The target was the polymer-forming cytoskeletal protein from Pseudomonadota.

Target sequence: MAETPRRRLLDRMGSAPSFVTEGSRITGDVETSGPLIVCGTIRGDGHVAGTLSLAAGAVWEGEVHARDAVIAGRIEGKLVIEEKLEIGATAVIRGAVSARSIAIAKGAVIDGEVTVTSGQPVVSFEEKRSSGTAA

Starting minibinder sequence: SELERELAELERMIEEAEAPPYLRRRFRNLRRMVEEFPDSPIMADAAMETVQSLKKSVEEIKAARNQ

All structures and effects described here were predicted by a structural model, and none was verified by measurement.

As a result of p.Arg26Lys/p.Leu30Val/p.Lys56Met in the binder, predicted affinity toward the target fell. Lys26 lay against target Phe19 as the arginine had, Val30 traded a faint contact with target Ile37 for one with Phe19, and position 56 made no lasting contact in either form. These contacts did not explain the loss, and the starting design remained the template for further changes.

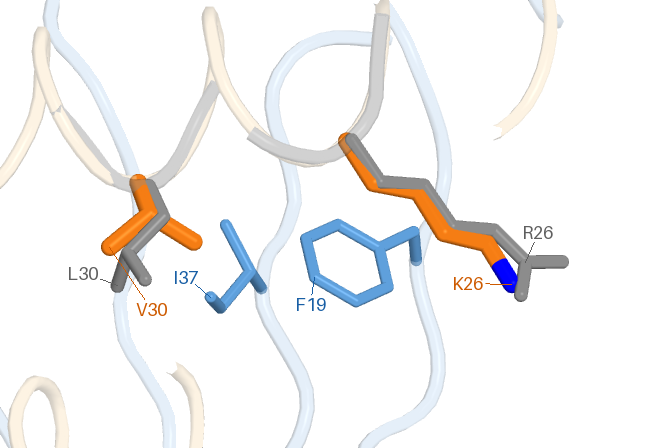
Binder changes p.Arg26Lys/p.Leu30Val, with old side chains in gray, new ones in orange, and target Phe19 and Ile37 in blue. Dashes in these pictures mark polar contacts in a single prediction; the text goes by what most predictions agree on, which may be fewer bonds.

The p.Phe37Leu/p.Ser40Asp/p.Ala46Pro mutant was predicted to bind far worse and was dropped. In the template, Phe37 rested against target Val70, Ile71, Ala72, Glu86 and Gly88, Ser40 hydrogen-bonded to target Glu86, and Ala46 met target Thr51. The mutant could not be placed reliably on the target. Loss of the aromatic ring, repulsion between two acids and a proline inside helix 3 were all plausible causes.

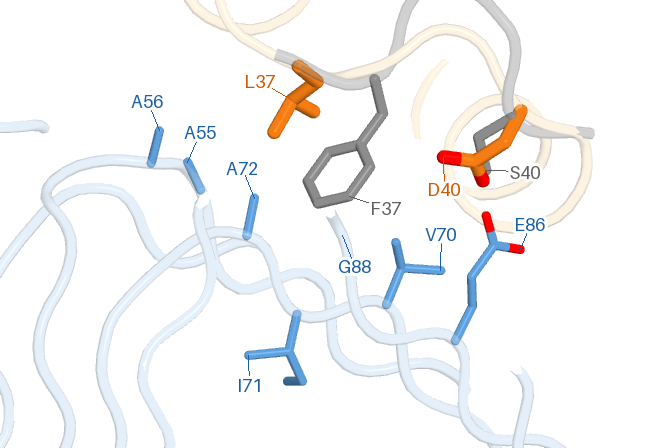
Binder changes p.Phe37Leu/p.Ser40Asp beside target Val70, Ile71, Ala72, Glu86 and Gly88.

Judged against the template, the p.Glu49Leu mutant's modelled hold on the target was looser, so it was set aside. Both side chains at this helix 3 position only grazed target Pro35, while binder Thr50 gained a contact with target Ile37. The contacts gave no clear reason for the decline.

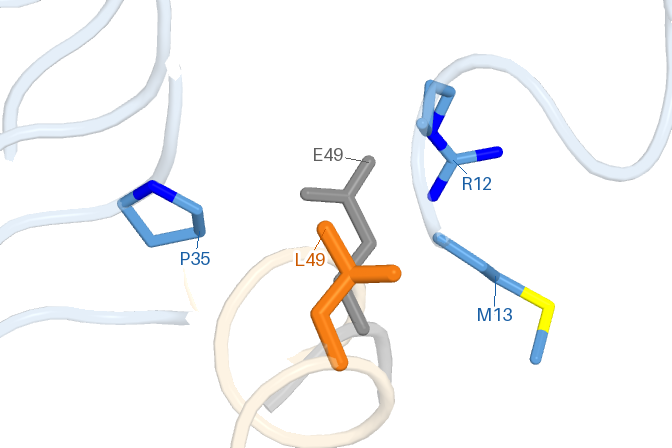
Binder change p.Glu49Leu with target Arg12, Met13 and Pro35.

Introducing p.Ile42Ala into the binder greatly decreased its predicted affinity. Ile42, in helix 3, had leaned on target Val70 and Lys84, whereas alanine scarcely reached Val70. A methyl group was probably too small to cover this patch, and the template kept its isoleucine.

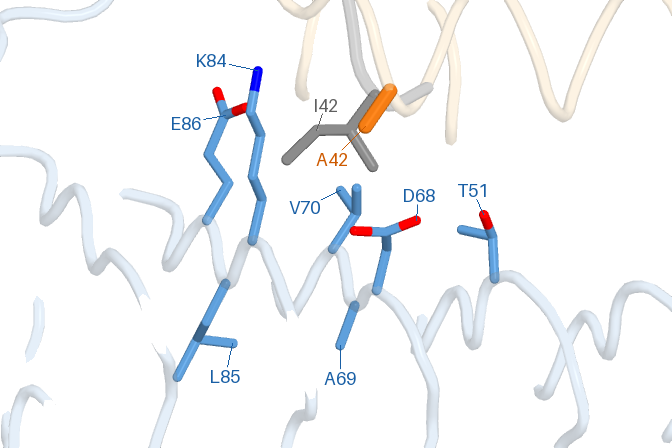
Binder change p.Ile42Ala facing target Val70, Lys84 and their neighbours.

After p.Ile42Leu, the binder was expected to bind more loosely. Leucine preserved the contacts with target Val70 and Lys84 and added Asp68. Elsewhere, binder Thr50 reached target Ile37 and binder Arg25 left target Thr21. Since leucine matches isoleucine in size, the shape of the side chain seemed to matter too. The change was not kept.

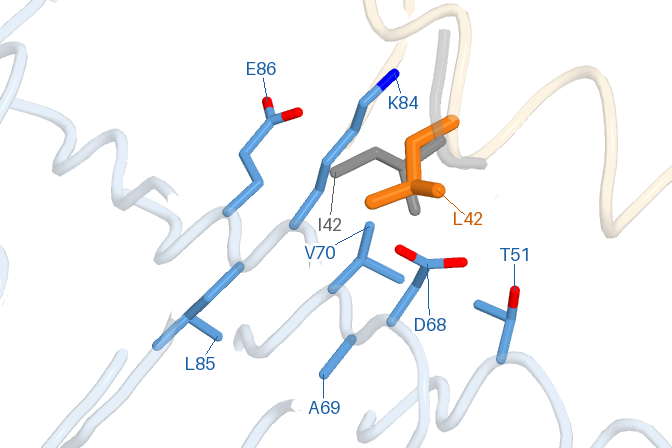
Binder change p.Ile42Leu near target Asp68, Val70 and Lys84.

According to the model, p.Arg32Lys/p.Phe37Ser/p.Ser53Gly likely diminished binding by a wide margin, and the template stood. Lys32 retained the hydrogen bond to the backbone of target Ala56. Ser37, however, only brushed target Val70 and Glu86, and Gly53 lost steady contact with target Pro17. Removing the broad phenylalanine ring was a plausible cause, though this mutant did not isolate it.

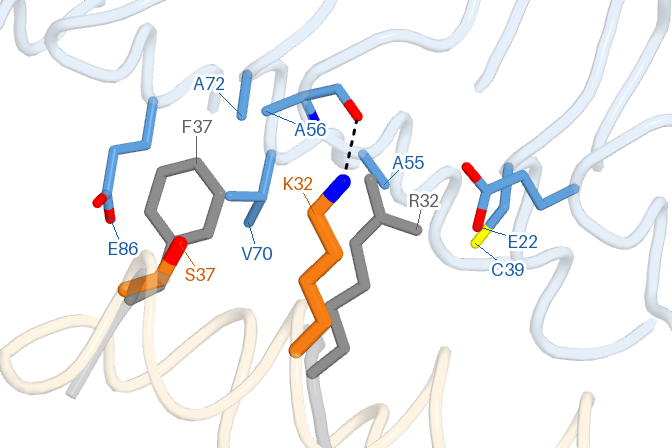
Binder changes p.Arg32Lys/p.Phe37Ser with target Ala56, Val70, Ala72 and Glu86.

As a result of p.Ala46Val, predicted affinity was gained. Valine in helix 3 kept alanine's contact with target Thr51 and also reached Pro35, although binder Arg25 lost touch with target Thr21. The added methyl groups probably filled space beside the nonpolar proline ring. This mutant became the template.

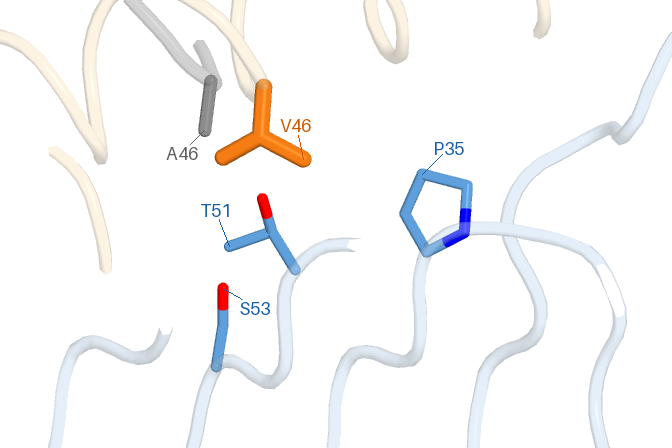
Binder change p.Ala46Val beside target Pro35, Thr51 and Ser53.

The p.Ser53Val mutant bound the target far worse in the prediction and was discarded. Serine and valine both sat against target Pro17, so the contacts did not account for the drop. A bulkier, branched side chain may have fitted poorly at this point in helix 3.

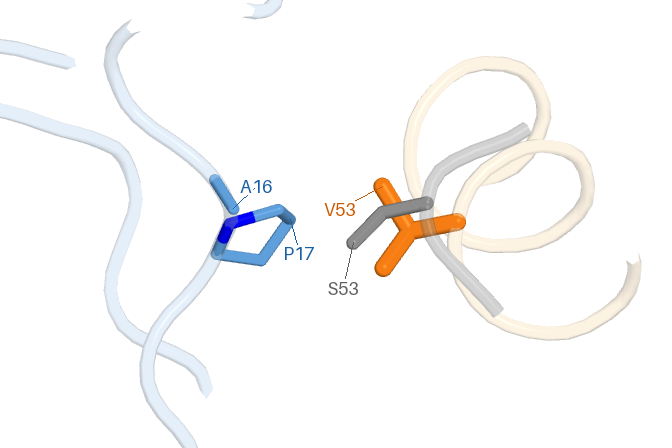
Binder change p.Ser53Val next to target Ala16 and Pro17.

Compared with the template, the p.Ile42Lys mutant had a much looser computed hold on the target. Lysine still met target Val70 and formed a salt bridge with Asp68, but gave up Lys84. Binder Val46 also lost target Pro35, and binder Arg32 lost a salt bridge with target Glu22, while binder Thr50 gained target Ile37. The new charge pair apparently could not replace the nonpolar fit of isoleucine, which stayed.

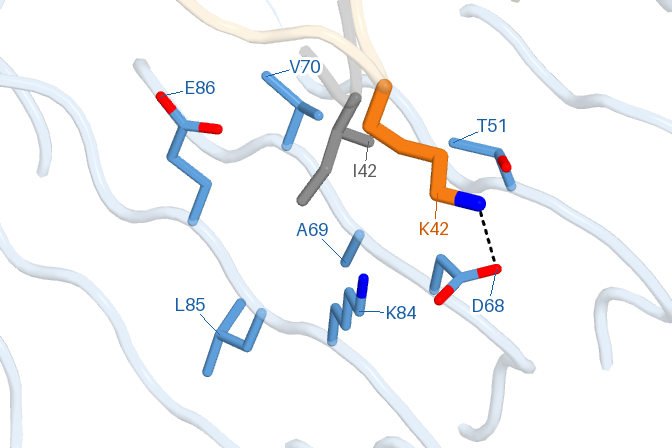
Binder change p.Ile42Lys among target Asp68, Val70 and Lys84.

Introducing p.Arg25Gln left the binder's predicted affinity about unchanged. Arg25, in helix 2, had no stable partner on the target in this template. Glutamine settled against target Thr21, and binder Thr50 picked up target Ile37, but these additions seemed to be worth little. The change was not carried forward.

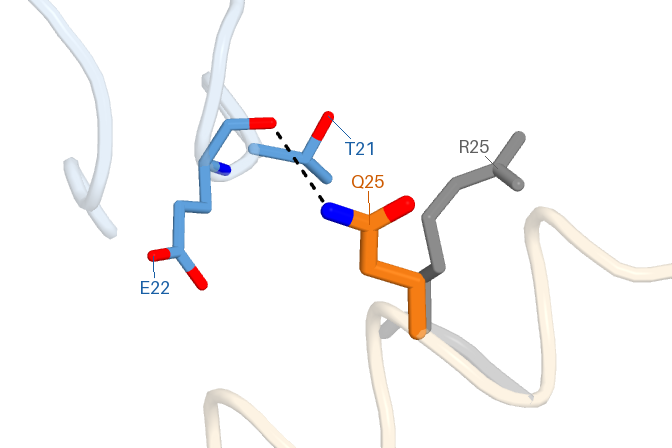
Binder change p.Arg25Gln with target Thr21 and Glu22.

After p.Asn29Ala, the binder was predicted to bind tighter. Asparagine in helix 2 had touched target Cys39, whereas alanine lay against target Phe19. Binder Arg25 regained target Thr21, and binder Glu36 came to rest on target Ala55. A small, nonpolar, helix-favoring residue may have let the helix seat more closely. This mutant, which also carried Val46, became the template.

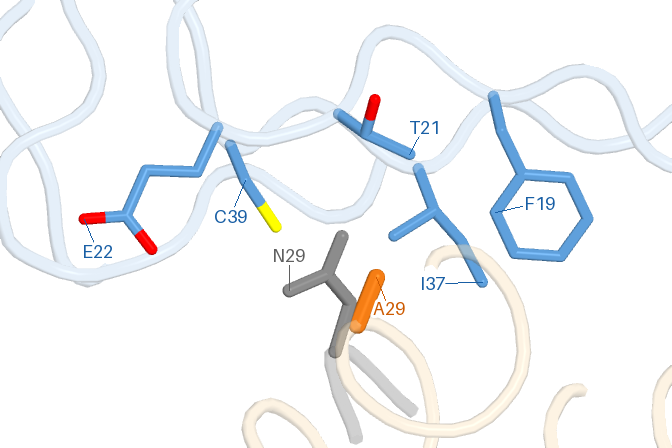
Binder change p.Asn29Ala near target Phe19, Thr21 and Cys39.

From what the model showed, p.Asp39Tyr likely had no real effect on binding. Asp39, in the loop between helices 2 and 3, made no lasting target contact, and tyrosine merely skimmed target Lys128 and Ser130. Binder Glu36 meanwhile lost target Ala55. The ring probably buried too little surface to help, and Asp39 was retained.

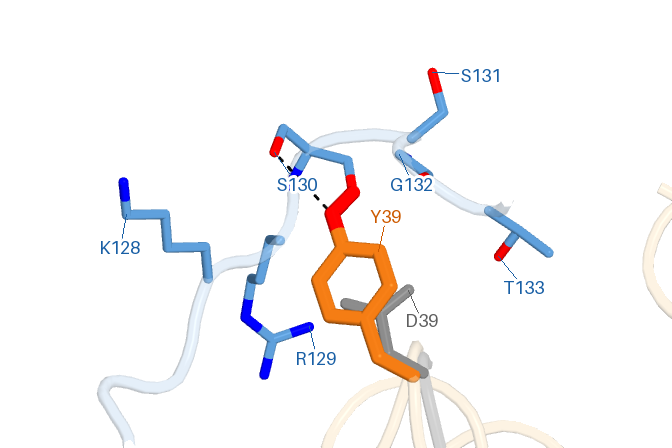
Binder change p.Asp39Tyr alongside the target stretch from Lys128 to Thr133.

As a result of p.Phe37His, a great deal of predicted affinity was lost. Of the target patch that phenylalanine had covered, histidine held only Val70. Binder Arg25, Met33 and Leu54 also parted from target Thr21, Leu54 and Phe19, respectively, although binder Pro38 gained target Arg129. This single change suggested that the larger, nonpolar ring anchored the loop and helped position both adjoining helices. The template kept Phe37.

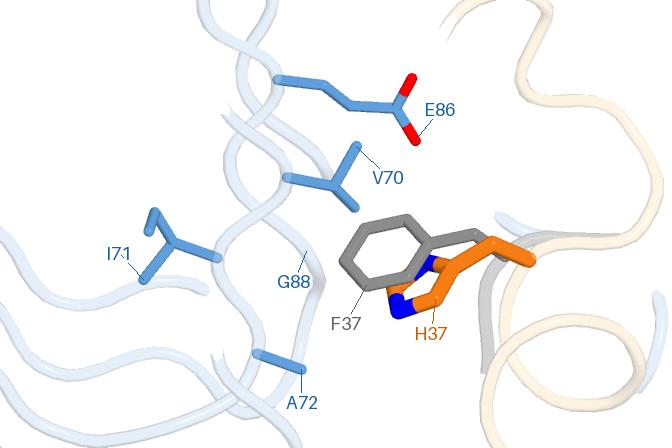
Binder change p.Phe37His against target Val70, Ile71, Ala72, Glu86 and Gly88.

The p.Arg32Lys/p.Met33Val/p.Glu49Leu mutant was predicted to bind better and became the template. Lys32 gave up the salt bridge to target Glu22 but kept the contact with Ala55 and the hydrogen bond to the Ala56 backbone. Val33 stayed on target Ser53 and Ala55 while exchanging Leu54 for Ile37. Leu49 sat against target Pro35, where glutamate had only grazed that residue and Ser15, and binder Glu36 gained target Ala72. A better nonpolar fit was a possible explanation, but no single change could be credited, and p.Glu49Leu alone had been unfavorable on the starting design.

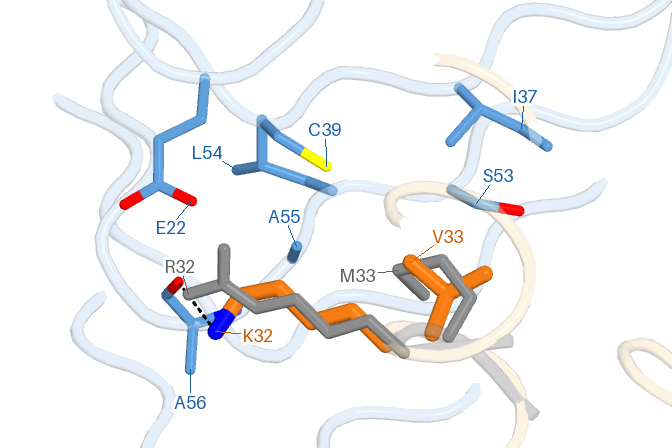
Binder changes p.Arg32Lys/p.Met33Val with target Glu22, Ile37, Ser53, Ala55 and Ala56.

Judged against the template, the predicted hold of the p.Ala29Asn/p.Ser40Asn/p.Val46Tyr mutant was far looser, and it was not kept. The changes replaced the binder residues that met target Phe19, Glu86, and Pro35 with Thr51, respectively, and no dependable bound arrangement emerged. Asn29 reversed an earlier gain and tyrosine may have been too large for the valine site, but the three effects could not be separated.

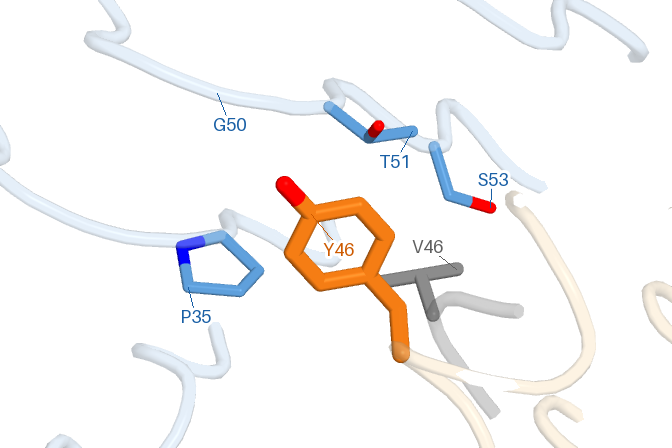
Binder change p.Val46Tyr beside target Pro35, Gly50, Thr51 and Ser53.

Introducing p.Thr50Ser left computed affinity about where it was. Threonine in helix 3 had rested on target Pro17 and Phe19, whereas serine made only glancing contact with Pro17 and Ile37. Binder Ala29 also lost target Phe19. The contacts did not explain why this cost so little, and the template kept Thr50.

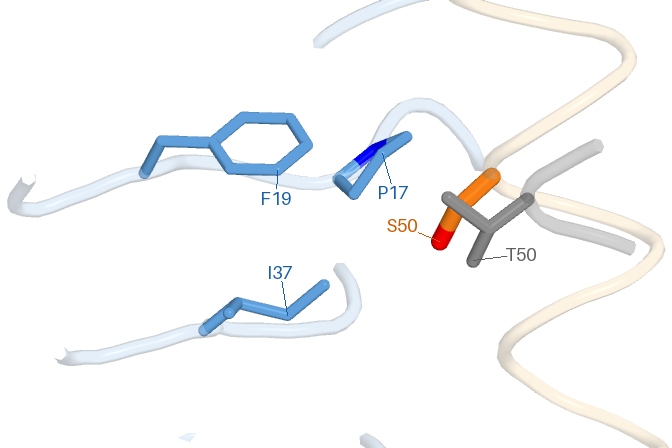
Binder change p.Thr50Ser with target Pro17, Phe19 and Ile37.

The best design overall carried p.Asn29Ala/p.Arg32Lys/p.Met33Val/p.Ala46Val/p.Glu49Leu. It was predicted to bind far better than the starting design, and its interface was modelled with confidence.

Final sequence: SELERELAELERMIEEAEAPPYLRRRFRALRKVVEEFPDSPIMADVAMLTVQSLKKSVEEIKAARNQ

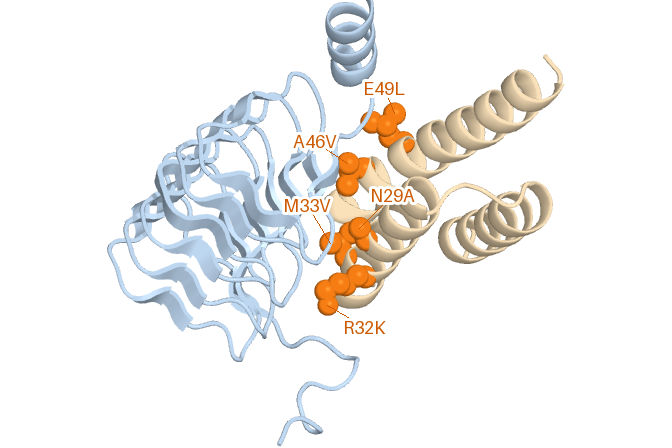
The final complex, with the target in pale blue, the binder in pale orange and side chains that differ from the start as orange spheres.

The predictions favored a largely nonpolar binder face with closely fitted side chains. Its clearest anchors were the aromatic Phe37, spread over target Val70, Ile71, Ala72, Glu86 and Gly88, and the branched Ile42, on target Val70 and Lys84. Single changes also supported a small alanine at binder position 29 against target Phe19, valine at 46 against target Pro35 and Thr51, and serine over valine at 53 against target Pro17. Binder Lys32, Val33 and Leu49 were favored only as a set.

Polar contacts completed the modelled interface, although none was tested alone. Binder Lys32 and Glu36 hydrogen-bonded to the backbone of target Ala56, binder Ser40 hydrogen-bonded to target Glu86, and binder Glu60 formed a salt bridge with target Arg12.

The predictions argued against a smaller or more polar residue at binder position 37, against shrinking, reshaping or charging Ile42, and against valine at 53. Proline or tyrosine at 46 and replacements of Ser40 were suspect, but appeared only in combined mutants. The changes tried at 25, 39 and 50 made little difference, and an added contact, even a salt bridge, did not by itself mean tighter predicted binding.